The target was a bacterial helix-turn-helix regulatory protein of the AraC family.

Target sequence: MPPYIDEITDLVRKQIAYLLHQGEPTIEQLAERLNYSRRTLQRRLTEAGTNFRKELNIVRYELAKSYLKDPRLQIVEIALLLGYAEHSPFTRAYKEWSGKTPQQAREEMNN

Starting nanobody binder, numbered sequentially along its chain: DVQLQASGGGSVQAGGSLRLSCVASQNVSSFFELGWYRQVPGSQRERVALIEGRSISYAGSVEGRFTISRDNAKNSIYLQMNNLKPEDSAVYYCRAIRFLTYWGQGTQVTVSS

Here is the predicted structure of the unmutated complex.
Amino acid sequence: MPPYIDEITDLVRKQIAYLLHQGEPTIEQLAERLNYSRRTLQRRLTEAGTNFRKELNIVRYELAKSYLKDPRLQIVEIALLLGYAEHSPFTRAYKEWSGKTPQQAREEMNN
Amino acid sequence: DVQLQASGGGSVQAGGSLRLSCVASQNVSSFFELGWYRQVPGSQRERVALIEGRSISYAGSVEGRFTISRDNAKNSIYLQMNNLKPEDSAVYYCRAIRFLTYWGQGTQVTVSS
Repeated sequence: MPPYIDEITDLVRKQIAYLLHQGEPTIEQLAERLNYSRRTLQRRLTEAGTNFRKELNIVRYELAKSYLKDPRLQIVEIALLLGYAEHSPFTRAYKEWSGKTPQQAREEMNN
Repeated sequence: DVQLQASGGGSVQAGGSLRLSCVASQNVSSFFELGWYRQVPGSQRERVALIEGRSISYAGSVEGRFTISRDNAKNSIYLQMNNLKPEDSAVYYCRAIRFLTYWGQGTQVTVSS
């Protein structure tokens, strides 16, 4: 088990989840919170076999599944909580990740 | 939490085939990414094959010879390895990503000429 790889991605994912409460995160904001330069953060992620966009999508997917369990949240509201400006990019991304639209996934959770 | 159990390794002659299996303790459809890595002693682990959503990718050295697949009903992923070469000899690991990254224990593949 490569402990440095797991340790950096764990920190990154936690900070992305925090930053999503404030809108779509940038790599500059993430680097600042981790006390890295942008260049250092990008290098560390590359060494771990990943990148900022991928880590953002990992967090978005996990949070999306959690938000979909709450029937009071409309799909457009979930998209905004995940840092999307509009609901259609969220719908496309979720379908790519899961094979189902957010609405289909919600229906399966309620059974 | 999440446990991954890899199996199916063994010894074969060059040109032979093996099928690796990785069984997850939780639903494999919930993971952002599933894949296989391999490691030769003294080297870093290298990517072999990944499933990310509906997309599949392979390392160039194995493309056309290896096939990754997923069986949601059995909570498993597989690596079908055909036309094996001595340079494919390694410990093979499955990996899964949700919010955290999880690794299985390795299974040894040995290809003799």

Every structure and binding outcome here was computed, with no measured affinity behind it.

## Trial 1: G53F and F99M

We begin with G53F in the binder's CDR2 loop and F99M in CDR3, which together reduced predicted binding. Gly53 had only grazed the target, whereas Phe53 packed against its Tyr61 and Trp97, and binder Phe32 left Trp97. Met99 still reached target Val59 and Glu62, but lost the packing on Arg13 and Lys14 and the backbone hydrogen bond to Arg13. Those losses may have outweighed the new aromatic contacts.

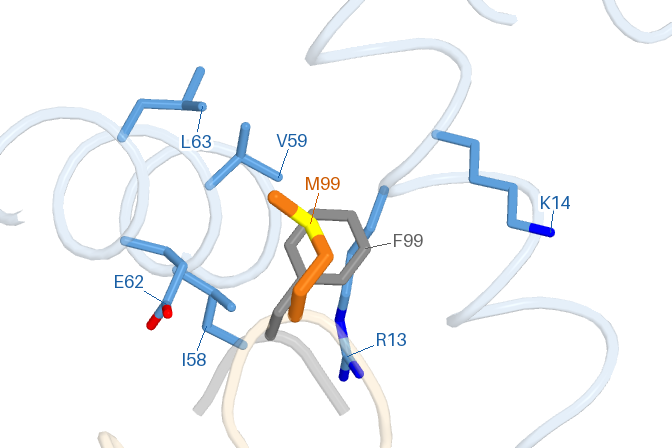
F99M is shown with the old side chain gray, the new one orange and target residues, including Arg13, Val59 and Glu62, blue. In every panel, a dashed line is a polar contact in that particular model; some don't hold up in repeat predictions, and the text doesn't count them.

## Trial 2: S30E and R98Y

With S30E in CDR1 and R98Y in CDR3, predicted binding was far weaker. The backbone of Ser30 had hydrogen-bonded to target Lys65, and Arg98 had rested against target Glu62. Removing a positive charge beside that glutamate may have hurt, but the variant could not be placed reliably, so its contacts were unknown.

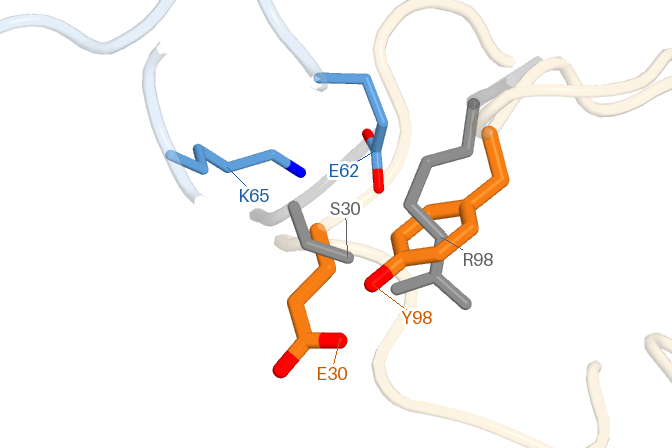
Here are R98Y and S30E with target Glu62 and Lys65.

## Trial 3: R95K and L100G

Two CDR3 mutations, R95K and L100G, gave a large predicted loss. Arg95 had sat near the like-charged target Lys54, and lysine kept that charge. Leu100 had only brushed target Asp10 and Arg13. No dependable pose emerged, and one possibility is that glycine made the loop too flexible.

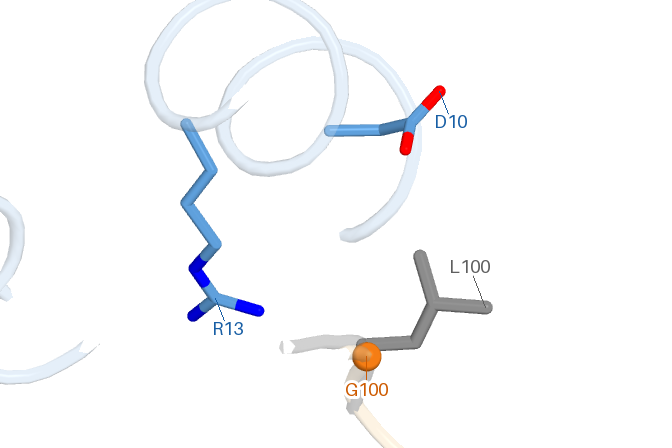
L100G is laid onto the earlier design's pose, beside target Asp10 and Arg13.

## Trial 4: F32M and R54I

F32M in CDR1 and R54I in CDR2 left predicted binding essentially unchanged. Met32 covered the same target residues as phenylalanine had, Asn57, Ile58, Tyr61 and Trp97, suggesting that a flexible hydrophobic chain could stand in for the ring. Ile54 packed against target Glu96, their backbones hydrogen-bonded, and binder Glu52 gained a salt bridge to target Lys54. These additions brought no clear advantage, and neither mutation was kept.

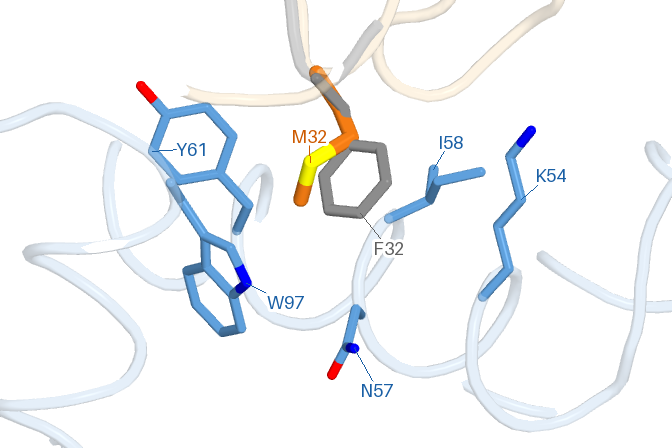
F32M appears among target Lys54, Asn57, Ile58, Tyr61 and Trp97.

## Trial 5: R54G and L100I

Predicted binding was about the same after R54G and L100I. Binder Arg54 had skimmed target Lys95 and Glu96, and glycine made no lasting contact. Ile100, like the leucine before it, only grazed target Arg13. Both side chains seemed peripheral, and the starting design remained the running best.

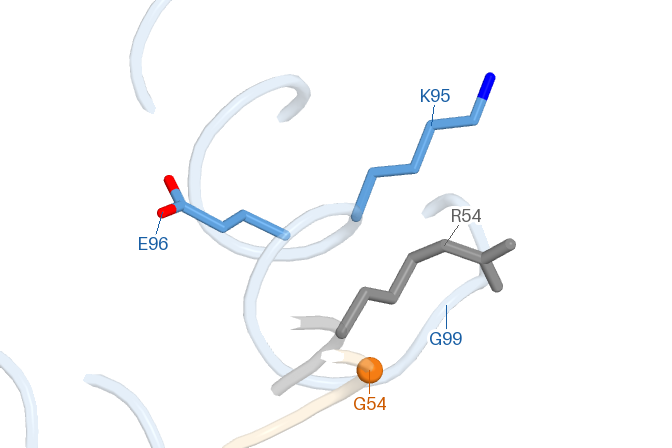
This view shows R54G with target Lys95, Glu96 and Gly99.

## Trial 6: S29R and F32Y

The CDR1 pair S29R and F32Y was expected to make a weaker binder. Position 29 hardly touched target Tyr61 before or after. Tyr32 kept the phenylalanine's partners and added target Lys54, so the contacts did not explain the loss. Burying a hydroxyl, or adding a charge nearby, may have carried a cost.

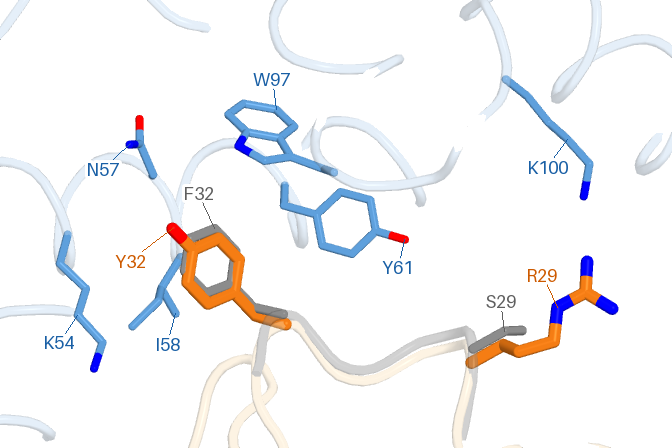
F32Y and S29R are drawn with target residues including Lys54, Ile58, Tyr61 and Trp97.

## Trial 7: S30W and L100S

Next came S30W and L100S, and predicted binding was sharply reduced. The small Ser30 had held its backbone within hydrogen-bonding reach of target Lys65, while Leu100 had made only glancing contact. A bulky tryptophan may not have fitted, though there was no trustworthy complex in which to check.

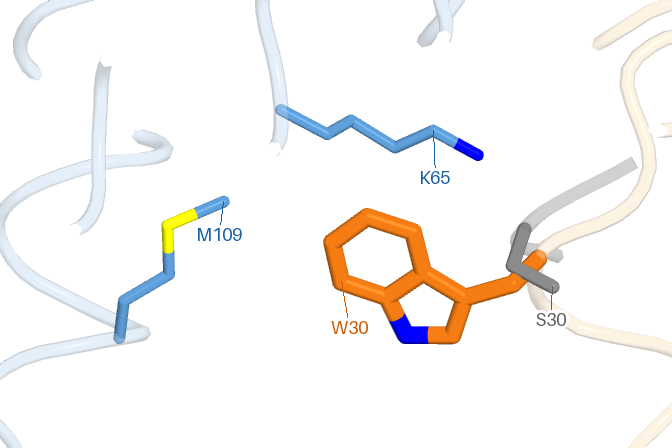
We see S30W alongside target Lys65 and Met109.

## Trial 8: F32Y and F99L

Combining F32Y with F99L produced a large predicted loss. The two phenylalanines had supplied much of the binder's packing, Phe32 around target Ile58 and Tyr61, and Phe99 around Arg13 and Val59. The variant's position was uncertain, but making one ring more polar and removing the other plausibly disturbed both patches.

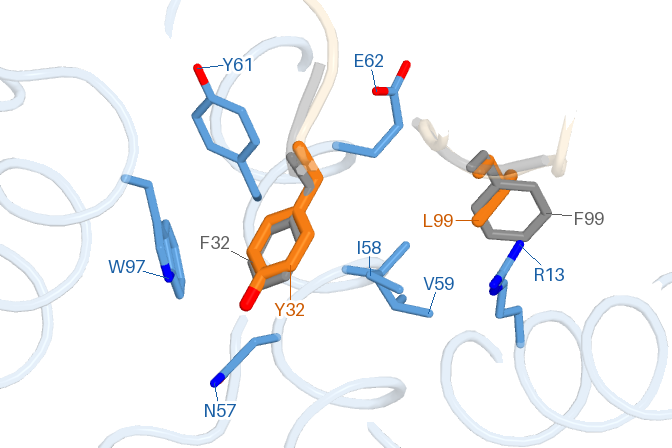
F99L and F32Y appear with target residues including Arg13, Ile58, Val59 and Tyr61.

## Trial 9: F32E and I97V

The variant carrying F32E and, in CDR3, I97V was expected to be a much weaker binder. Both original side chains had leaned on Ile58, in a target helix. Glutamate brought charge to a largely hydrophobic patch, and valine shortened the reach toward it. Either could have mattered, and no convincing pose was found.

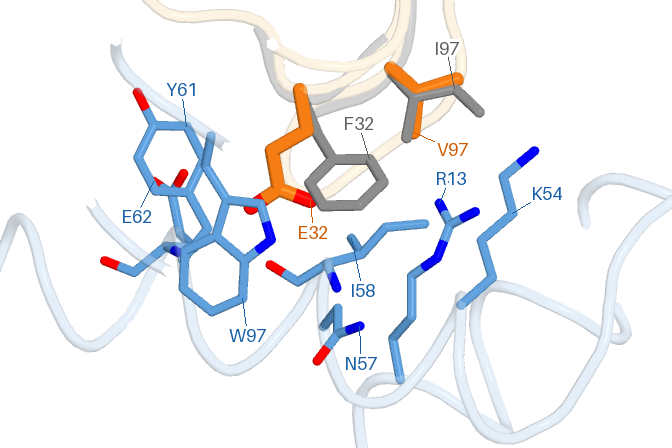
F32E and I97V are overlaid on the earlier design's pose, near target Asn57, Ile58, Tyr61 and Trp97.

## Trial 10: R54K and F99Y

After R54K and F99Y, predicted binding was far weaker. The new contacts could not be established. Since binder position 54 had tolerated isoleucine and glycine, suspicion fell on Tyr99, whose hydroxyl may have suited the space between target Arg13, Val59 and Glu62 poorly.

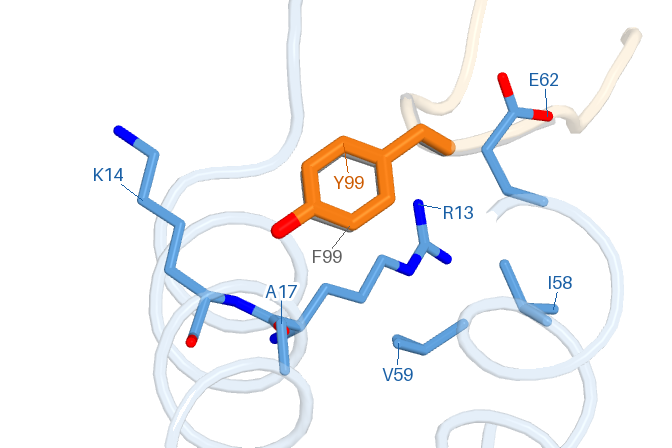
Here is F99Y among target Arg13, Lys14, Ala17, Ile58, Val59 and Glu62.

## Trial 11: F32M and R98Q

F32M with R98Q greatly reduced predicted binding, and the binder found no reliable placement. Met32 had preserved the packing in trial 4, so R98Q was the likelier cause. Glutamine is shorter than arginine and has no charge to complement target Glu62.

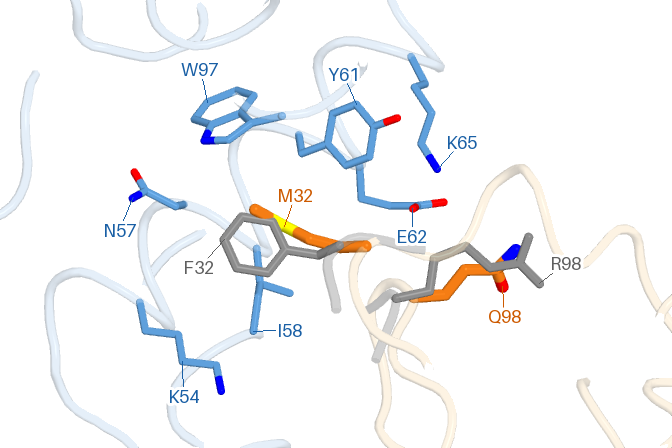
F32M and R98Q are shown with target residues including Ile58, Tyr61, Glu62 and Lys65.

## Trial 12: S30D and L100T

S30D and L100T improved predicted binding, and both entered the running best. Asp30 kept its backbone hydrogen bond to target Lys65 and put a negative charge near that lysine, a plausible benefit. Thr100 only brushed target Arg13. Elsewhere, binder Phe32 gained packing against target Lys54, and binder Arg54 against target Gly99. The contributions of the two mutations could not be separated.

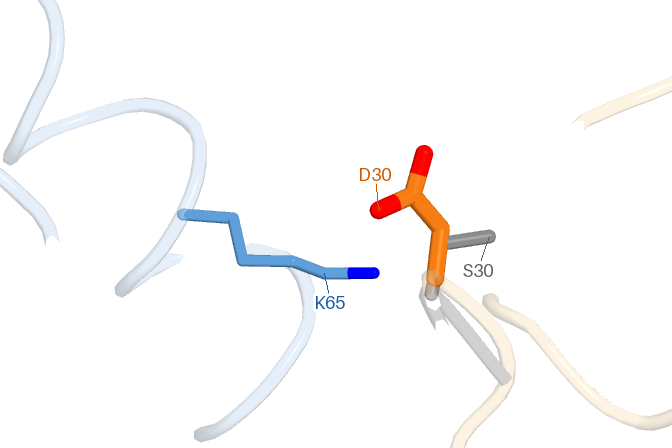
S30D is drawn beside target Lys65.

## Trial 13: G53F and F99M

G53F and F99M, now made on the new running best, gave a predicted loss. As in trial 1, Phe53 settled against target Tyr61 and Trp97, while binder Phe32 lost Trp97. This time Met99 held on to target Arg13 and gave up only Lys14, so losing Arg13 could not be the whole explanation for this pair.

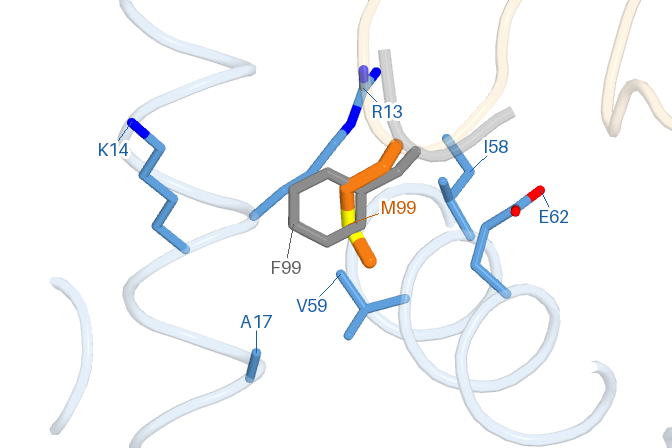
This view places F99M among target Arg13, Lys14, Ala17, Ile58, Val59 and Glu62.

## Trial 14: F31A and G53F

When G53F came with F31A in CDR1, predicted binding was stronger, and both were carried forward. Phe53 again met target Tyr61 and took over Trp97 from binder Phe32. Position 31 only skimmed target Tyr61, before and after. New hydrogen bonds joined the backbone of binder Asp30 to target Tyr61, and binder Arg54, which left target Gly99, to the backbone of Glu96. Removing one ring may have let the loops settle around the other, and keeping Phe99 may also have helped.

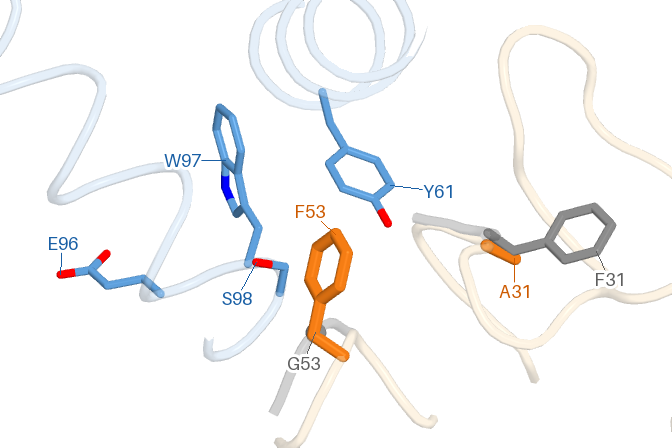
G53F and F31A appear with target Tyr61, Glu96, Trp97 and Ser98.

## Trial 15: F53V and R98H

F53V and R98H brought a large predicted loss. Val53 still contacted target Tyr61 and Trp97 and added Ser98, but the hydrogen bonds gained in trial 14 disappeared. Arg98 had by now lain near the like-charged target Lys65, and His98 made only faint contact with Arg13, Ile58 and Glu62. Any relief from repulsion was apparently outweighed by a poorer fit.

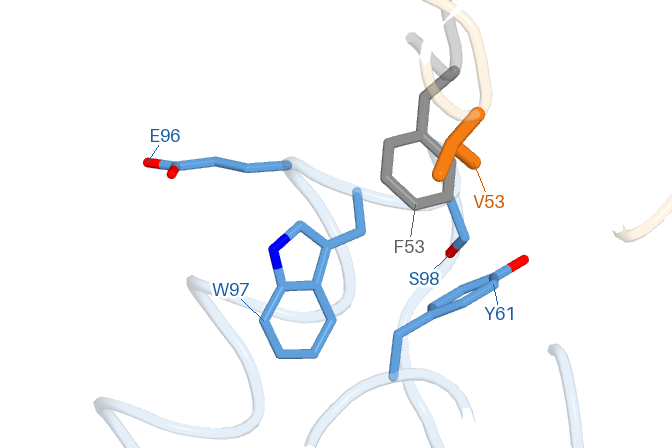
We see F53V with target Tyr61, Glu96, Trp97 and Ser98.

## Trial 16: R95K and R98P

With R95K and R98P, the design was expected to be a far weaker binder. Both arginines had been near target lysines, Arg95 by Lys54 and Arg98 by Lys65. Lysine preserved the first charge conflict, while proline, which restricts the backbone, may have distorted CDR3. Without a credible pose, that remained an inference.

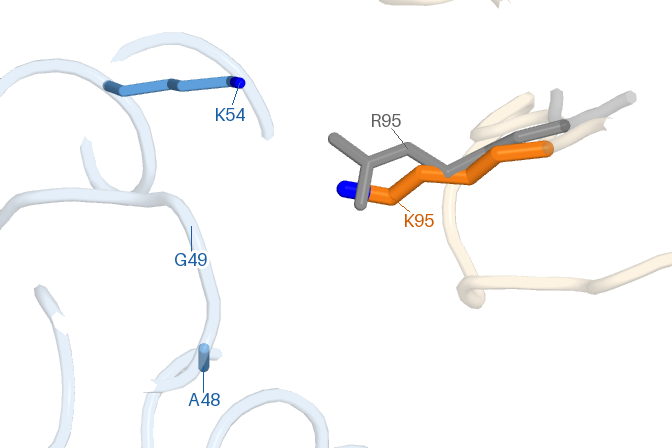
R95K is shown near target Ala48, Gly49 and Lys54.

## Trial 17: R95V and F99M

R95V and F99M yielded a predicted gain and joined the running best. Val95 made no persistent contact, but it removed the positive charge beside target Lys54. Met99 kept the backbone hydrogen bond to target Arg13 and the packing on Arg13, Val59 and Glu62, exchanging Lys14 for the hydrophobic Leu63. Binder Arg98 also returned to target Glu62. Because F99M had twice accompanied losses, charge relief was an attractive explanation, though neither mutation was tested alone.

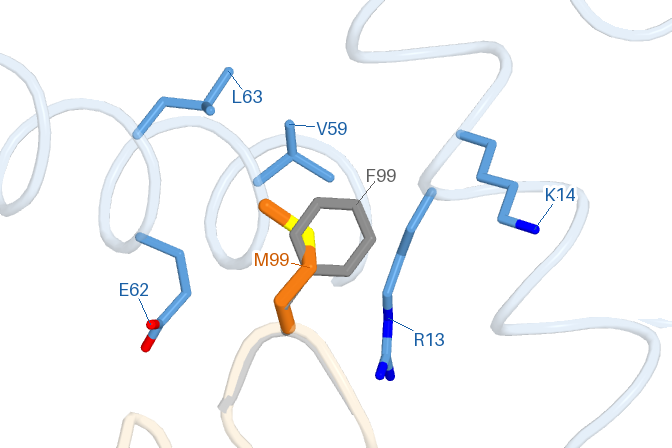
Here F99M is drawn with target Arg13, Lys14, Val59, Glu62 and Leu63.

## Trial 18: R54W and I97M

Following R54W and I97M, predicted binding was greatly reduced. Trp54 spread across target Glu96, Trp97, Ser98 and Gly99, but lacked arginine's hydrogen bond to the Glu96 backbone. Met97 traded isoleucine's packing on target Ile58 for scattered light touches. Broader coverage apparently could not replace those specific contacts.

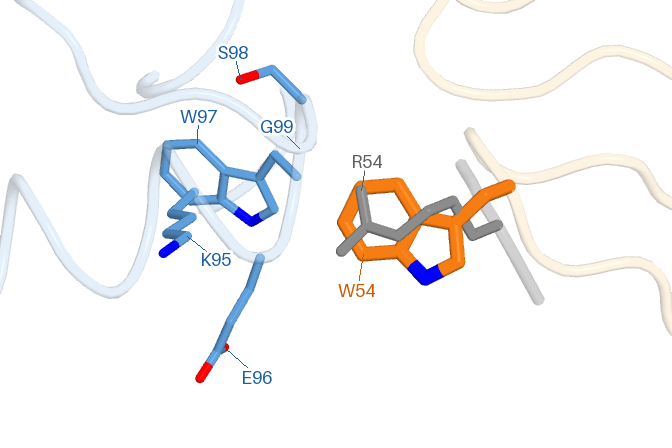
R54W appears alongside target Lys95, Glu96, Trp97, Ser98 and Gly99.

## What this target wants from a binder

The overall best was the design from trial 17, carrying S30D, F31A, G53F, R95V, F99M and L100T. Its predicted binding was far stronger than the starting design's, and its interface was modelled with confidence.

Final sequence: DVQLQASGGGSVQAGGSLRLSCVASQNVSDAFELGWYRQVPGSQRERVALIEFRSISYAGSVEGRFTISRDNAKNSIYLQMNNLKPEDSAVYYCVAIRMTTYWGQGTQVTVSS

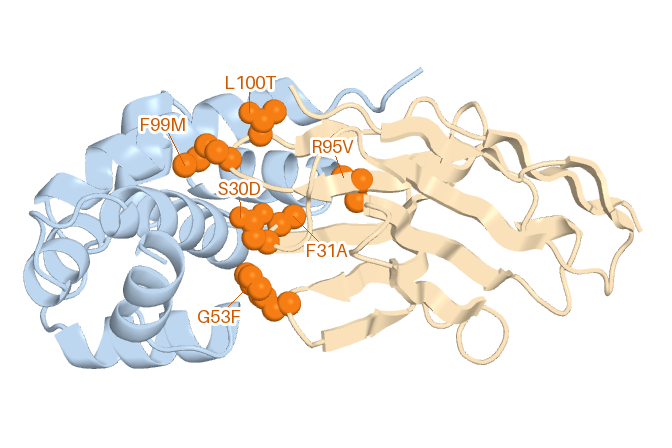
The whole final complex shows the target in pale blue and the binder in pale orange, with side chains that differ from the start as orange spheres.

So what did the predictions favor? First, they favored hydrophobic side chains against the target's helices. Binder Phe32 and Ile97 covered target Ile58, binder Phe53 met Tyr61 and Trp97, and binder Met99 reached Val59 and Leu63. Methionine could serve at position 32 or 99, depending on the accompanying mutations.

Second, they favored complementary charges around that packing. In the final model, binder Asp30 formed a salt bridge with target Lys65, and binder Glu33 and Glu52 paired with target Lys54, with a neutral residue at binder position 95. Binder Arg98 lay against target Glu62, and every variant replacing it showed a large predicted loss. Hydrogen bonds tied the binder's Met99 backbone and Thr101 to target Arg13, and its Arg54 to the Glu96 backbone. From the binder's framework, Arg45 bonded to the backbone of target Ala48, and Trp103 to Asp6.

Finally, the predictions disfavored binders with glutamate or tryptophan at 30, tyrosine or glutamate at 32, lysine at 95, valine or methionine at 97, and leucine or tyrosine at 99. Since the mutations always came in pairs, each of those warnings was an inference.